# Mutating a minibinder against a Roadblock/LAMTOR2 domain protein

The target is a Roadblock/LAMTOR2 domain-containing protein from unclassified Chloroflexota.

Target sequence: MALETTPVSIGITPELGSTEPWGILMEMGRLGGVATLVAFATGDASLYFSTGGGVIGGVTHENVVRAARHFVSTAQGYTDRMETVTTTPLPDPGKVRFYLLMPQGILAAKADEEALGKRRHELSPLFYAGQEVITELRLISEQRSRPN

Starting binder sequence: NELIALIKELLEEIKDGSLSSAEMMDKFTAIRSEYKEEIKEYEEKNKDKEEKEEIEDLFFDVMRELNRFLIDEELDEPSQ

Modelled complex:
């Protein structure tokens, strides 16, 4: 399922004239579906799967908040490498799509996941900032599942 | 370098599918703790940048592979 409505539907009211991003999506395409990482400038983050389920962060998890804010802040440095869009299609298998939520609209970039992962893409630092958020989300998920 | 060996071993174990999710995260957490200590030492002592970059590359590789394993399991049925 596409998450096209998430950025505009969460009711964030940007300051007039602000150019700071308020959130970012990183969607990773697979043959079986799409994983969508969402992070907001508030530090809230979640990872969703098109097959159902996900990992919910929350602003009480300091490591998640720090990683999520870093992810959004990092994206601000890449706006000149992105294009304004009005639709947010899902990525094809092996592709990554970034959607940067700006007060004025949505900026987008697309890249091959293998190139991003090998650090041979100009967006590789942004990709790994997103990977850190996923790692922190996974860590709190593992902690929740442990009895001690 | 011991840390390099640990990272490469975990990468192979992820590929083999021989570890549970909990085992993978336990090993990753130990590696990340050592990684943070070693990177801090390299920065404080201005040590060989090439060695630092190799460790960083390997650390990010294993982090990415762990996350890819999670995503692939949630989106795909196991191929084997």
């Amino acid at each position: 399922m596409a998450l096209e409505t998430t950025p505009v539907s969460i009711g964030i009211t940007p300051e007039l004239g602000s150019t700071e991003p308020w959130g970012i999506l990183m969607e990773m395409g697979r043959l079986g579906g799409v994983a969508t990482l969402v992070a907001f400038a508030t530090g809230d983050a979640s990872l969703y799967f098109s097959t159902g389920g996900g990992v919910i962060g929350g602003v009480t998890h300091e490591n998640v908040v720090r990683a999520a804010r870093h992810f959004v802040s990092t994206a601000q440095g890449y706006t000149d490498r992105m294009e304004t869009v009005t639709t947010t299609p899902l990525p094809d298998p092996g592709k990554v799509r970034f959607y940067l939520l700006m007060p004025q609209g949505i900026l987008a970039a697309k890249a091959d996941e293998e190139a991003l992962g090998k650090r041979r893409h100009e967006l590789s630092p942004l990709f790994y900032a997103g990977q850190e958020v996923i790692t922190e989300l996974r860590l709190i998920s593992e902690q929740r599942s442990r009895p001690n | 370098n011991e840390l390099i060996a640990l990272i490469k071993e975990l990468l192979e174990e992820i590929k083999d599918g021989s570890l549970s999710s909990a085992e993978m995260m336990d090993k990753f957490t130990a590696i990340r703790s050592e990684y943070k200590e070693e990177i801090k030492e390299y920065e404080e002592k201005n040590k060989d940048k090439e060695e630092k970059e190799e460790i960083e590359d390997l650390f990010f590789d294993v982090m990415r592979e762990l996350n890819r394993f999670l995503i692939d399991e949630e989106l795909d049925e196991p191929s084997q």

All structures and binding changes described here are computational predictions, not experimental observations.

## 1. L70V/D72M

On binder helix 3, L70 rests against target R138, and D72 forms a salt bridge with target R30. Predicted binding is weaker. V70 still reaches R138, but M72 finds no lasting partner. The lost charge pair is a plausible cause, though the mutations are not separated.

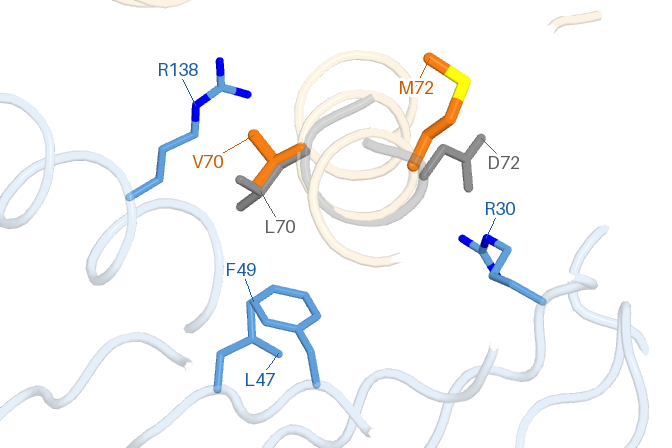
L70V/D72M near target R30, F49 and R138, with old side chains gray, new ones orange and target residues blue. In every panel, a dashed line is a polar contact in that particular model; the text counts only contacts that most of the models share.

## 2. D26P/M63L/R68K/L75G

D26, on binder helix 2, pairs with target R146. On helix 3, M63 touches target Y128, Q131 and E132, R68 grazes target R30, and L75 covers the target's strands around V34 and F49. Predicted affinity decreases sharply, and no reliable bound arrangement emerges. Proline and glycine both tend to destabilize helices, which may contribute.

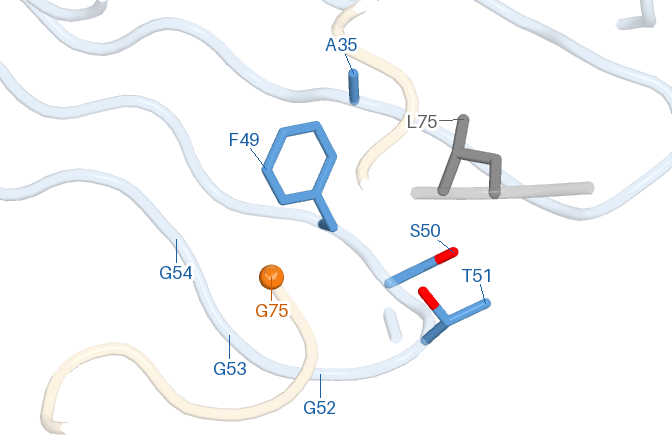
L75G, overlaid on the running best's pose, near target A35, F49 and T51.

## 3. T29R/F60Q

T29, on helix 2, just brushes target L139, while F60, on helix 3, lies against target R119 and Y128. The mutant is predicted to bind more tightly and becomes the running best.

Q60 keeps the Y128 contact and hydrogen-bonds to R119. R29 settles against L139 despite the like charge of target R146 nearby, and binder F28 and R32 now reach L139 too. Either the polar partner for R119 or the closer packing could explain the gain.

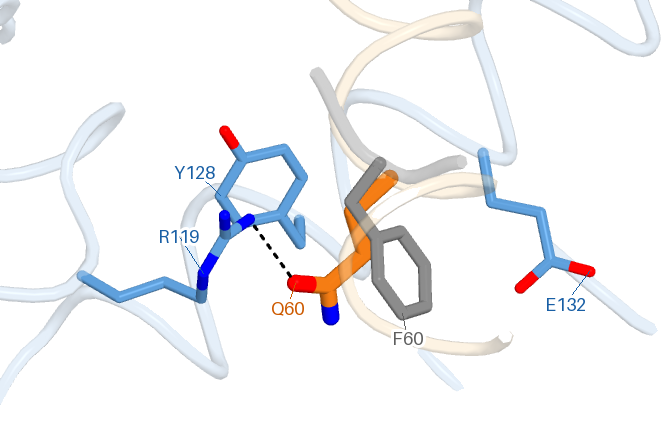
F60Q beside target R119, Y128 and E132.

## 4. D26Y/R29M/R64S/L70N

Binder D26 and R29 meet target R146 and L139, respectively. On helix 3, R64 lies across target G117, F127 and Y128, and L70 touches target F49 and R138. The combination is computed to be highly unfavorable. The binder cannot be placed with confidence, so contacts offer no explanation, although serine is probably too short to fill the space R64 leaves.

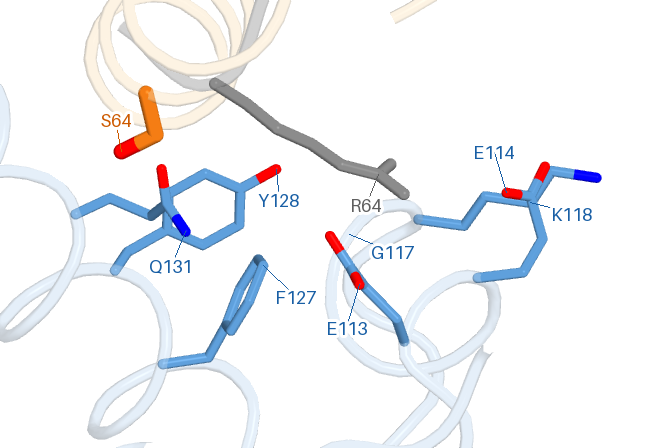
R64S, overlaid on the running best's pose, near target G117, F127 and Y128.

## 5. L75F

Binder L75 sits against target R30, G33, V34, F49 and T51. The mutation is predicted to be neutral and is not kept. The ring additionally reaches target G32 and A35, suggesting that this patch accepts extra bulk without rewarding it.

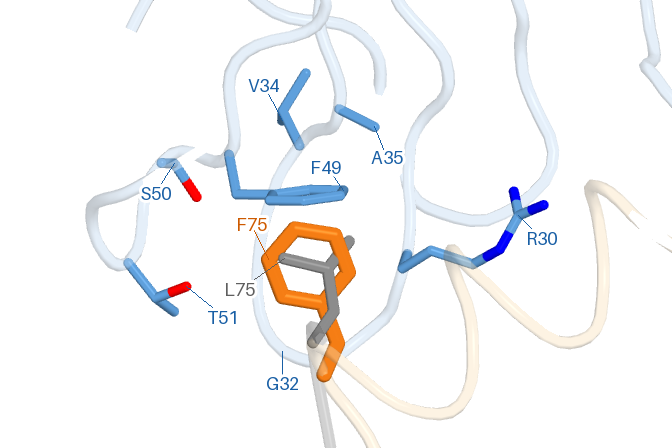
L75F among target R30, G32, V34, A35 and F49.

## 6. R32P/D57E/Q60M/R64M

R32, on helix 2, forms a salt bridge with target E136. On helix 3, D57 and Q60 engage target R119, and R64 covers target F127 and Y128. Predicted binding is much weaker. P32 has no steady partner, E57 lacks the salt bridge to R119, and M60 loses the hydrogen bond, while M64 preserves the packing. Lost polar contacts and a proline within a helix are both likely costs.

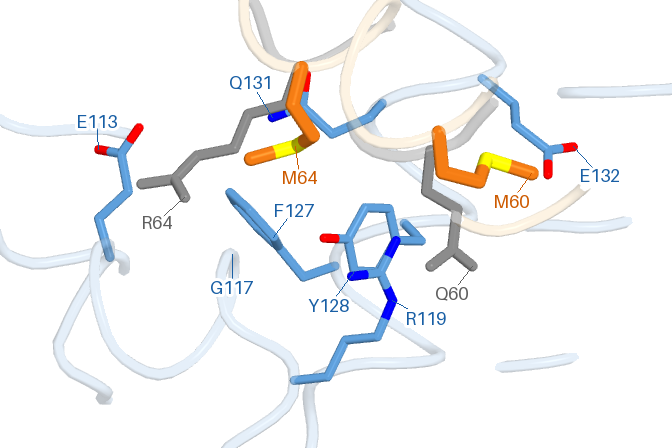
R64M/Q60M near target R119, F127, Y128 and E132.

## 7. Q60V/N67W

Binder Q60 hydrogen-bonds to target R119. N67, on helix 3, touches target I134 and hydrogen-bonds to target T135 and to the side chain and backbone of target Q131. The pair is predicted to be strongly deleterious. V60 retains only contact with target Y128, and W67 only with I134. Amides both donate and accept hydrogen bonds, and nonpolar packing seems a poor substitute here.

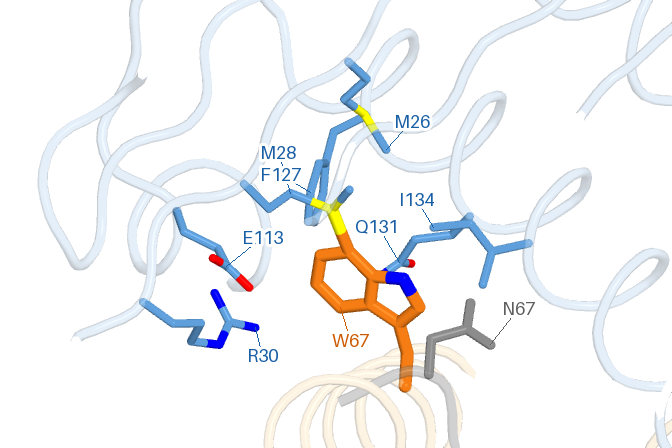
N67W near target M28, Q131 and I134.

## 8. S21A/D61I/R64I/L66M

S21, on helix 2, hydrogen-bonds to target R138 and E142. On helix 3, D61 pairs with target R119, R64 spans target G117, F127 and Y128, and the backbone of L66 bonds to R138. Predicted affinity decreases. M66 keeps the backbone bond and I64 stays on the aromatic rings, but A21 and I61 give up their polar interactions, which may account for the decline.

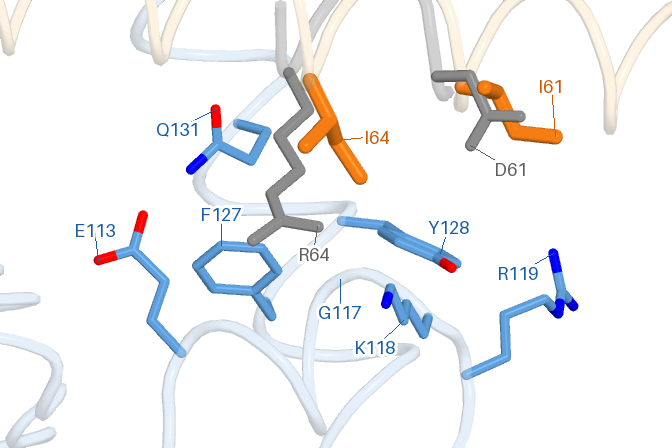
R64I/D61I near target R119, F127, Y128 and Q131.

## 9. E74W

Near the end of helix 3, E74 leans on target F49 and makes a backbone hydrogen bond with target T51. Predicted binding is essentially unchanged, so the running best stands. W74 keeps these contacts and adds target G53, but losses elsewhere, including the bond from binder S21 to target E142, may offset any benefit.

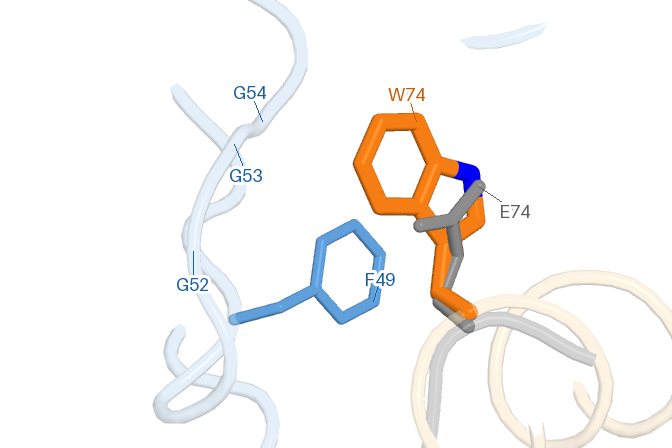
E74W beside target F49, G52, G53 and G54.

## 10. Q60Y

Binder Q60 touches target Y128 and hydrogen-bonds to target R119. With tyrosine, the design is predicted to bind more weakly. Y60 stays on Y128 but bonds to target E132 instead of R119. This single mutation suggests that a flexible amide facing R119 suits the site better than an aromatic ring.

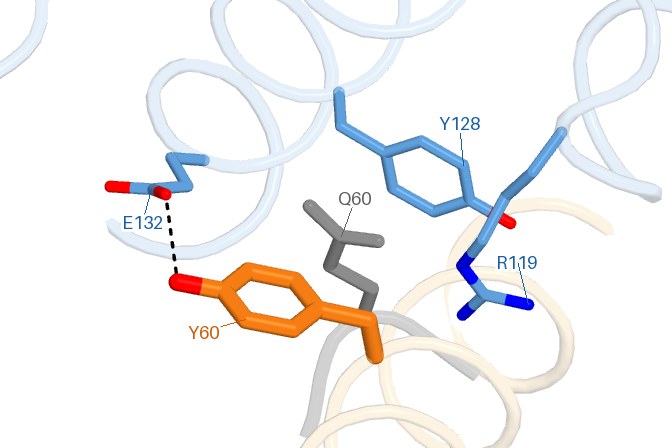
Q60Y beside target R119, Y128 and E132.

## 11. E74D

Binder E74 contacts target F49 and, through a backbone bond, target T51. Shortening it is predicted to be beneficial, and this mutant becomes the running best. D74 stays on F49 and forms a salt bridge with target R138, while the T51 bond and the hydrogen bonds of binder S21 disappear. The shorter side chain may position the same charge better.

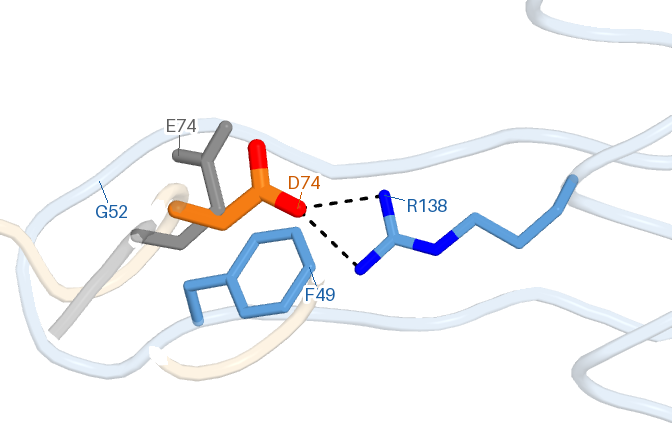
E74D with target F49, G52 and R138.

## 12. A22S/Q60N/N67D/L70M

A22, on helix 2, skims target E142 and R146. Binder Q60 bonds to target R119, N67 to target Q131 and T135, and L70 rests on target R138. Predicted affinity decreases greatly. The binder shifts, with D67 pairing with R138, M70 landing on target Y128, and S22 and N60 left without stable contacts. Unlike asparagine, aspartate's side chain cannot donate a hydrogen bond, which may help dislodge the helix.

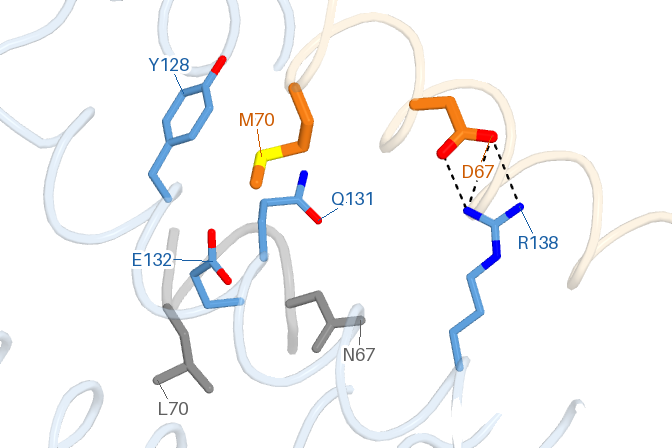
N67D/L70M near target Y128, Q131 and R138, with the earlier binder overlaid on the new pose.

## 13. L70E

Binder L70 lies along target R138 and makes a backbone hydrogen bond with it. The mutation is computed to be unfavorable. E70 still touches R138 but forms no salt bridge and loses the backbone bond, and the hydrogen bonds of binder R64 also change. The carboxylate may pay for shedding water without gaining a charge partner.

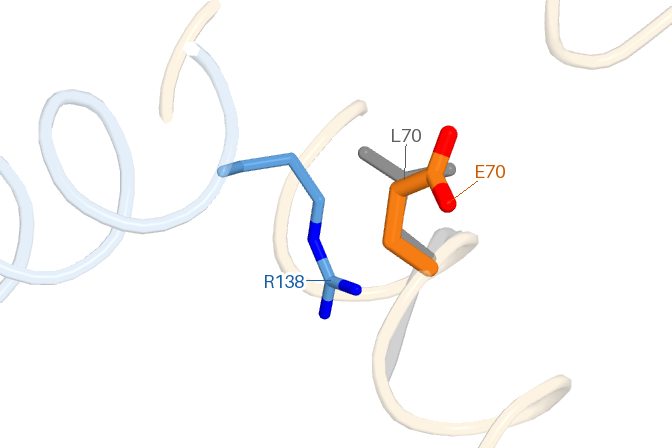
L70E beside target R138.

## 14. L70Q

The same leucine, lying against target R138, now becomes glutamine. Predicted affinity hardly moves, and leucine is retained. Q70 preserves both the packing and the backbone bond. Since glutamine and glutamate are similar in size, the preceding penalty probably reflects charge more than polarity.

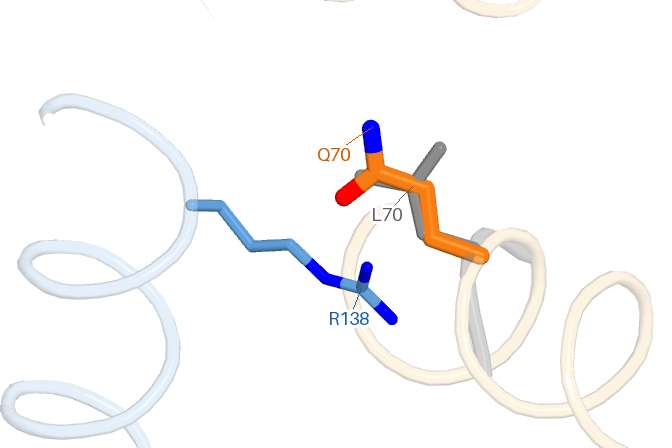
L70Q beside target R138.

## 15. D26M/R29Y/D57L/N67F

Binder D26 sits near target E142, with which binder R29 now forms a salt bridge. D57 pairs with target R119, and N67 bonds to target Q131 and T135. This mutant is predicted to bind far more weakly. No trustworthy complex results, so the cause is uncertain, but the new side chains cannot reproduce those salt bridges or the amide's hydrogen bonds.

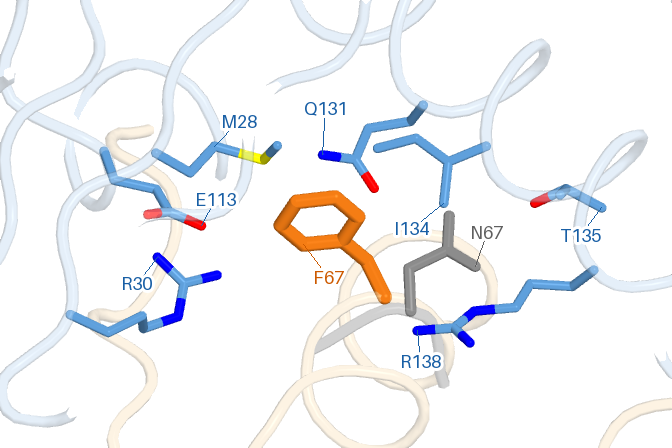
N67F, overlaid on the running best's pose, near target Q131, I134 and T135.

## 16. D61N/R64Y/I71L/D72N

Binder D61 and D72 pair with target R119 and R30, respectively. R64 covers target G117, F127 and Y128, and I71, also on helix 3, touches target M28 and A35. The set is predicted to be neutral and is not carried forward. The salt bridges become hydrogen bonds, L71 adds target F49, and Y64 adds target Q131 and a hydrogen bond to target E113. Gains and losses may cancel.

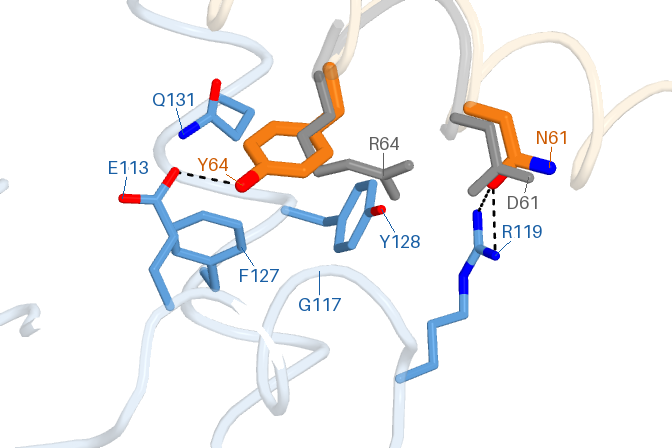
R64Y/D61N near target E113, R119, F127 and Y128.

## 17. F28D/D57Y

F28, on helix 2, rests on target T135, and binder D57 forms a salt bridge with target R119. Here predicted binding is far weaker. D28 makes no lasting contact, Y57 touches R119 without charge pairing, and binder M25 and R32 lose target L139. Replacing a hydrophobic ring with a charge may loosen helix 2, though the mutation at 57 could also contribute.

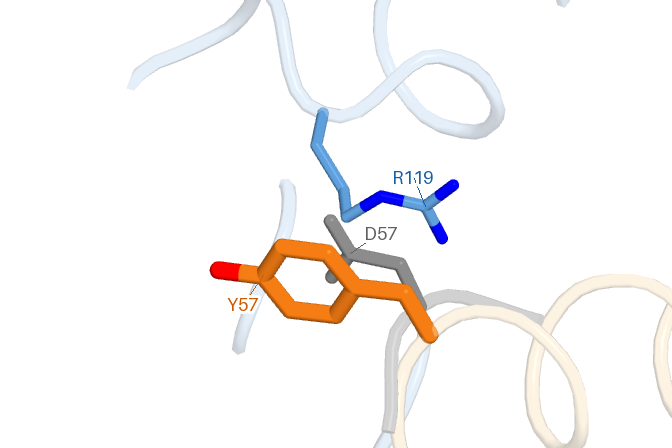
D57Y beside target R119.

## 18. M25R/R32Y/R64Y/L75I

On helix 2, M25 touches target R138, L139 and E142, and R32 pairs with target E136. Binder R64 lies on target F127 and Y128, close to the like charge of target R119, while L75 meets target R30, G33 and F49. Predicted affinity increases, and all four mutations enter the running best.

R25 forms a salt bridge with E142, and Y32 hydrogen-bonds to E136 while touching L139. Y64 bonds to target E113 and removes the likely repulsion, and I75 gains a backbone bond with target T51. R64Y also appears in the neutral mutant 16, and no single mutation can take the credit.

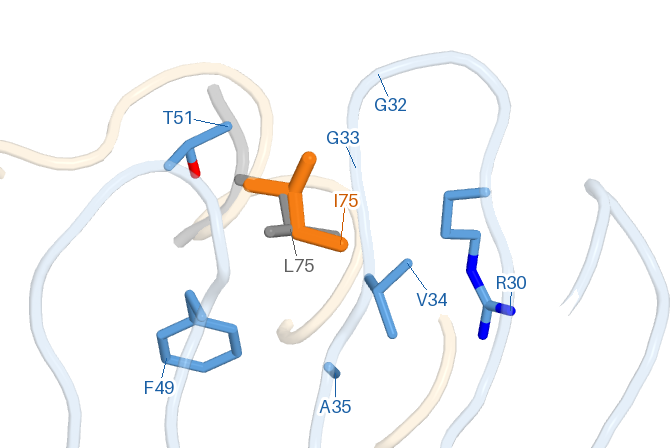
L75I among target R30, G32, G33, V34 and T51.

## 19. D74H

In the running best, D74 touches target F49 but no longer shows its salt bridge to target R138. Histidine is predicted to be deleterious and is not kept. H74 stays on F49 and gains a backbone bond with target T51, while binder I75 loses its own and binder R25 loses its salt bridge to target E142. The local contacts do not clearly explain the decline.

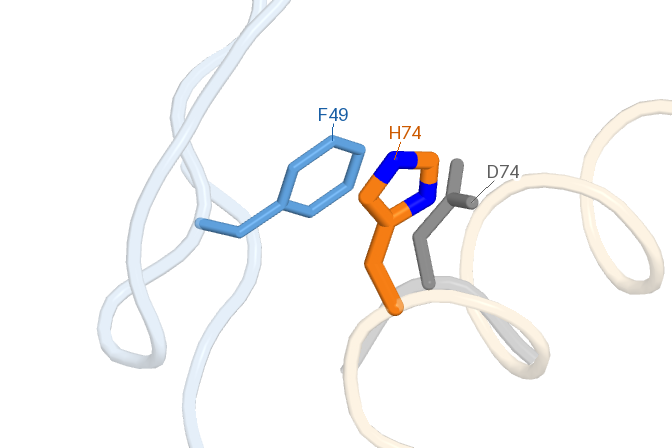
D74H beside target F49.

## What the target wants from a binder

The best design is mutant 18, which carries M25R/T29R/R32Y/F60Q/R64Y/E74D/L75I and is predicted to bind much more tightly than the starting binder.

Final sequence: NELIALIKELLEEIKDGSLSSAEMRDKFRAIYSEYKEEIKEYEEKNKDKEEKEEIEDLFQDVMYELNRFLIDEDIDEPSQ

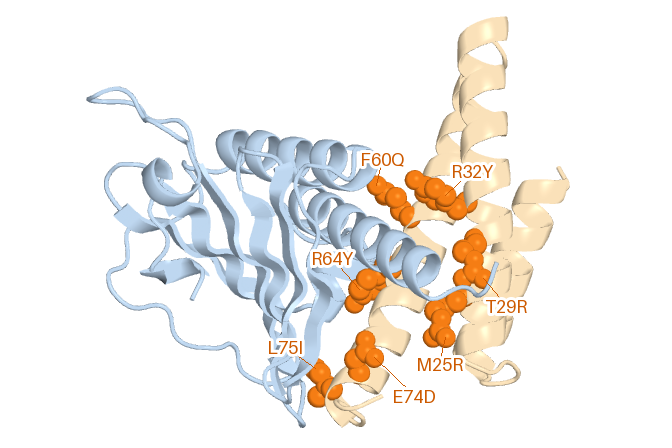
The final complex, with the target pale blue, the binder pale orange and side chains that differ from the start as orange spheres.

Along binder helix 3, the predictions favor well-placed polar groups: a small amide at 67 for target Q131, T135 and R138, and glutamine at 60, with aspartates at 57 and 61, around target R119. Tyrosine at 64 fits against target F127 and Y128 while reaching target E113. Position 70 takes uncharged leucine or glutamine. Facing the target's strands, the favored pattern is hydrophobic side chains at 71 and 75, an acid at 72 for target R30, and aspartate at 74.

On helix 2, they favor phenylalanine at 28 against target T135, arginines at 25 and 29 for target E142, and tyrosine at 32 for target E136 and L139. Only positions 60, 70, 74 and 75 are tested singly, so the other preferences are inferred from combinations.

The predictions argue against proline or glycine in these helices, a bulky or acidic residue at 67, tyrosine at 60, histidine at 74, and acids at 28 or 70. Larger rings, as in E74W and L75F, touch more of the target without improving predicted affinity.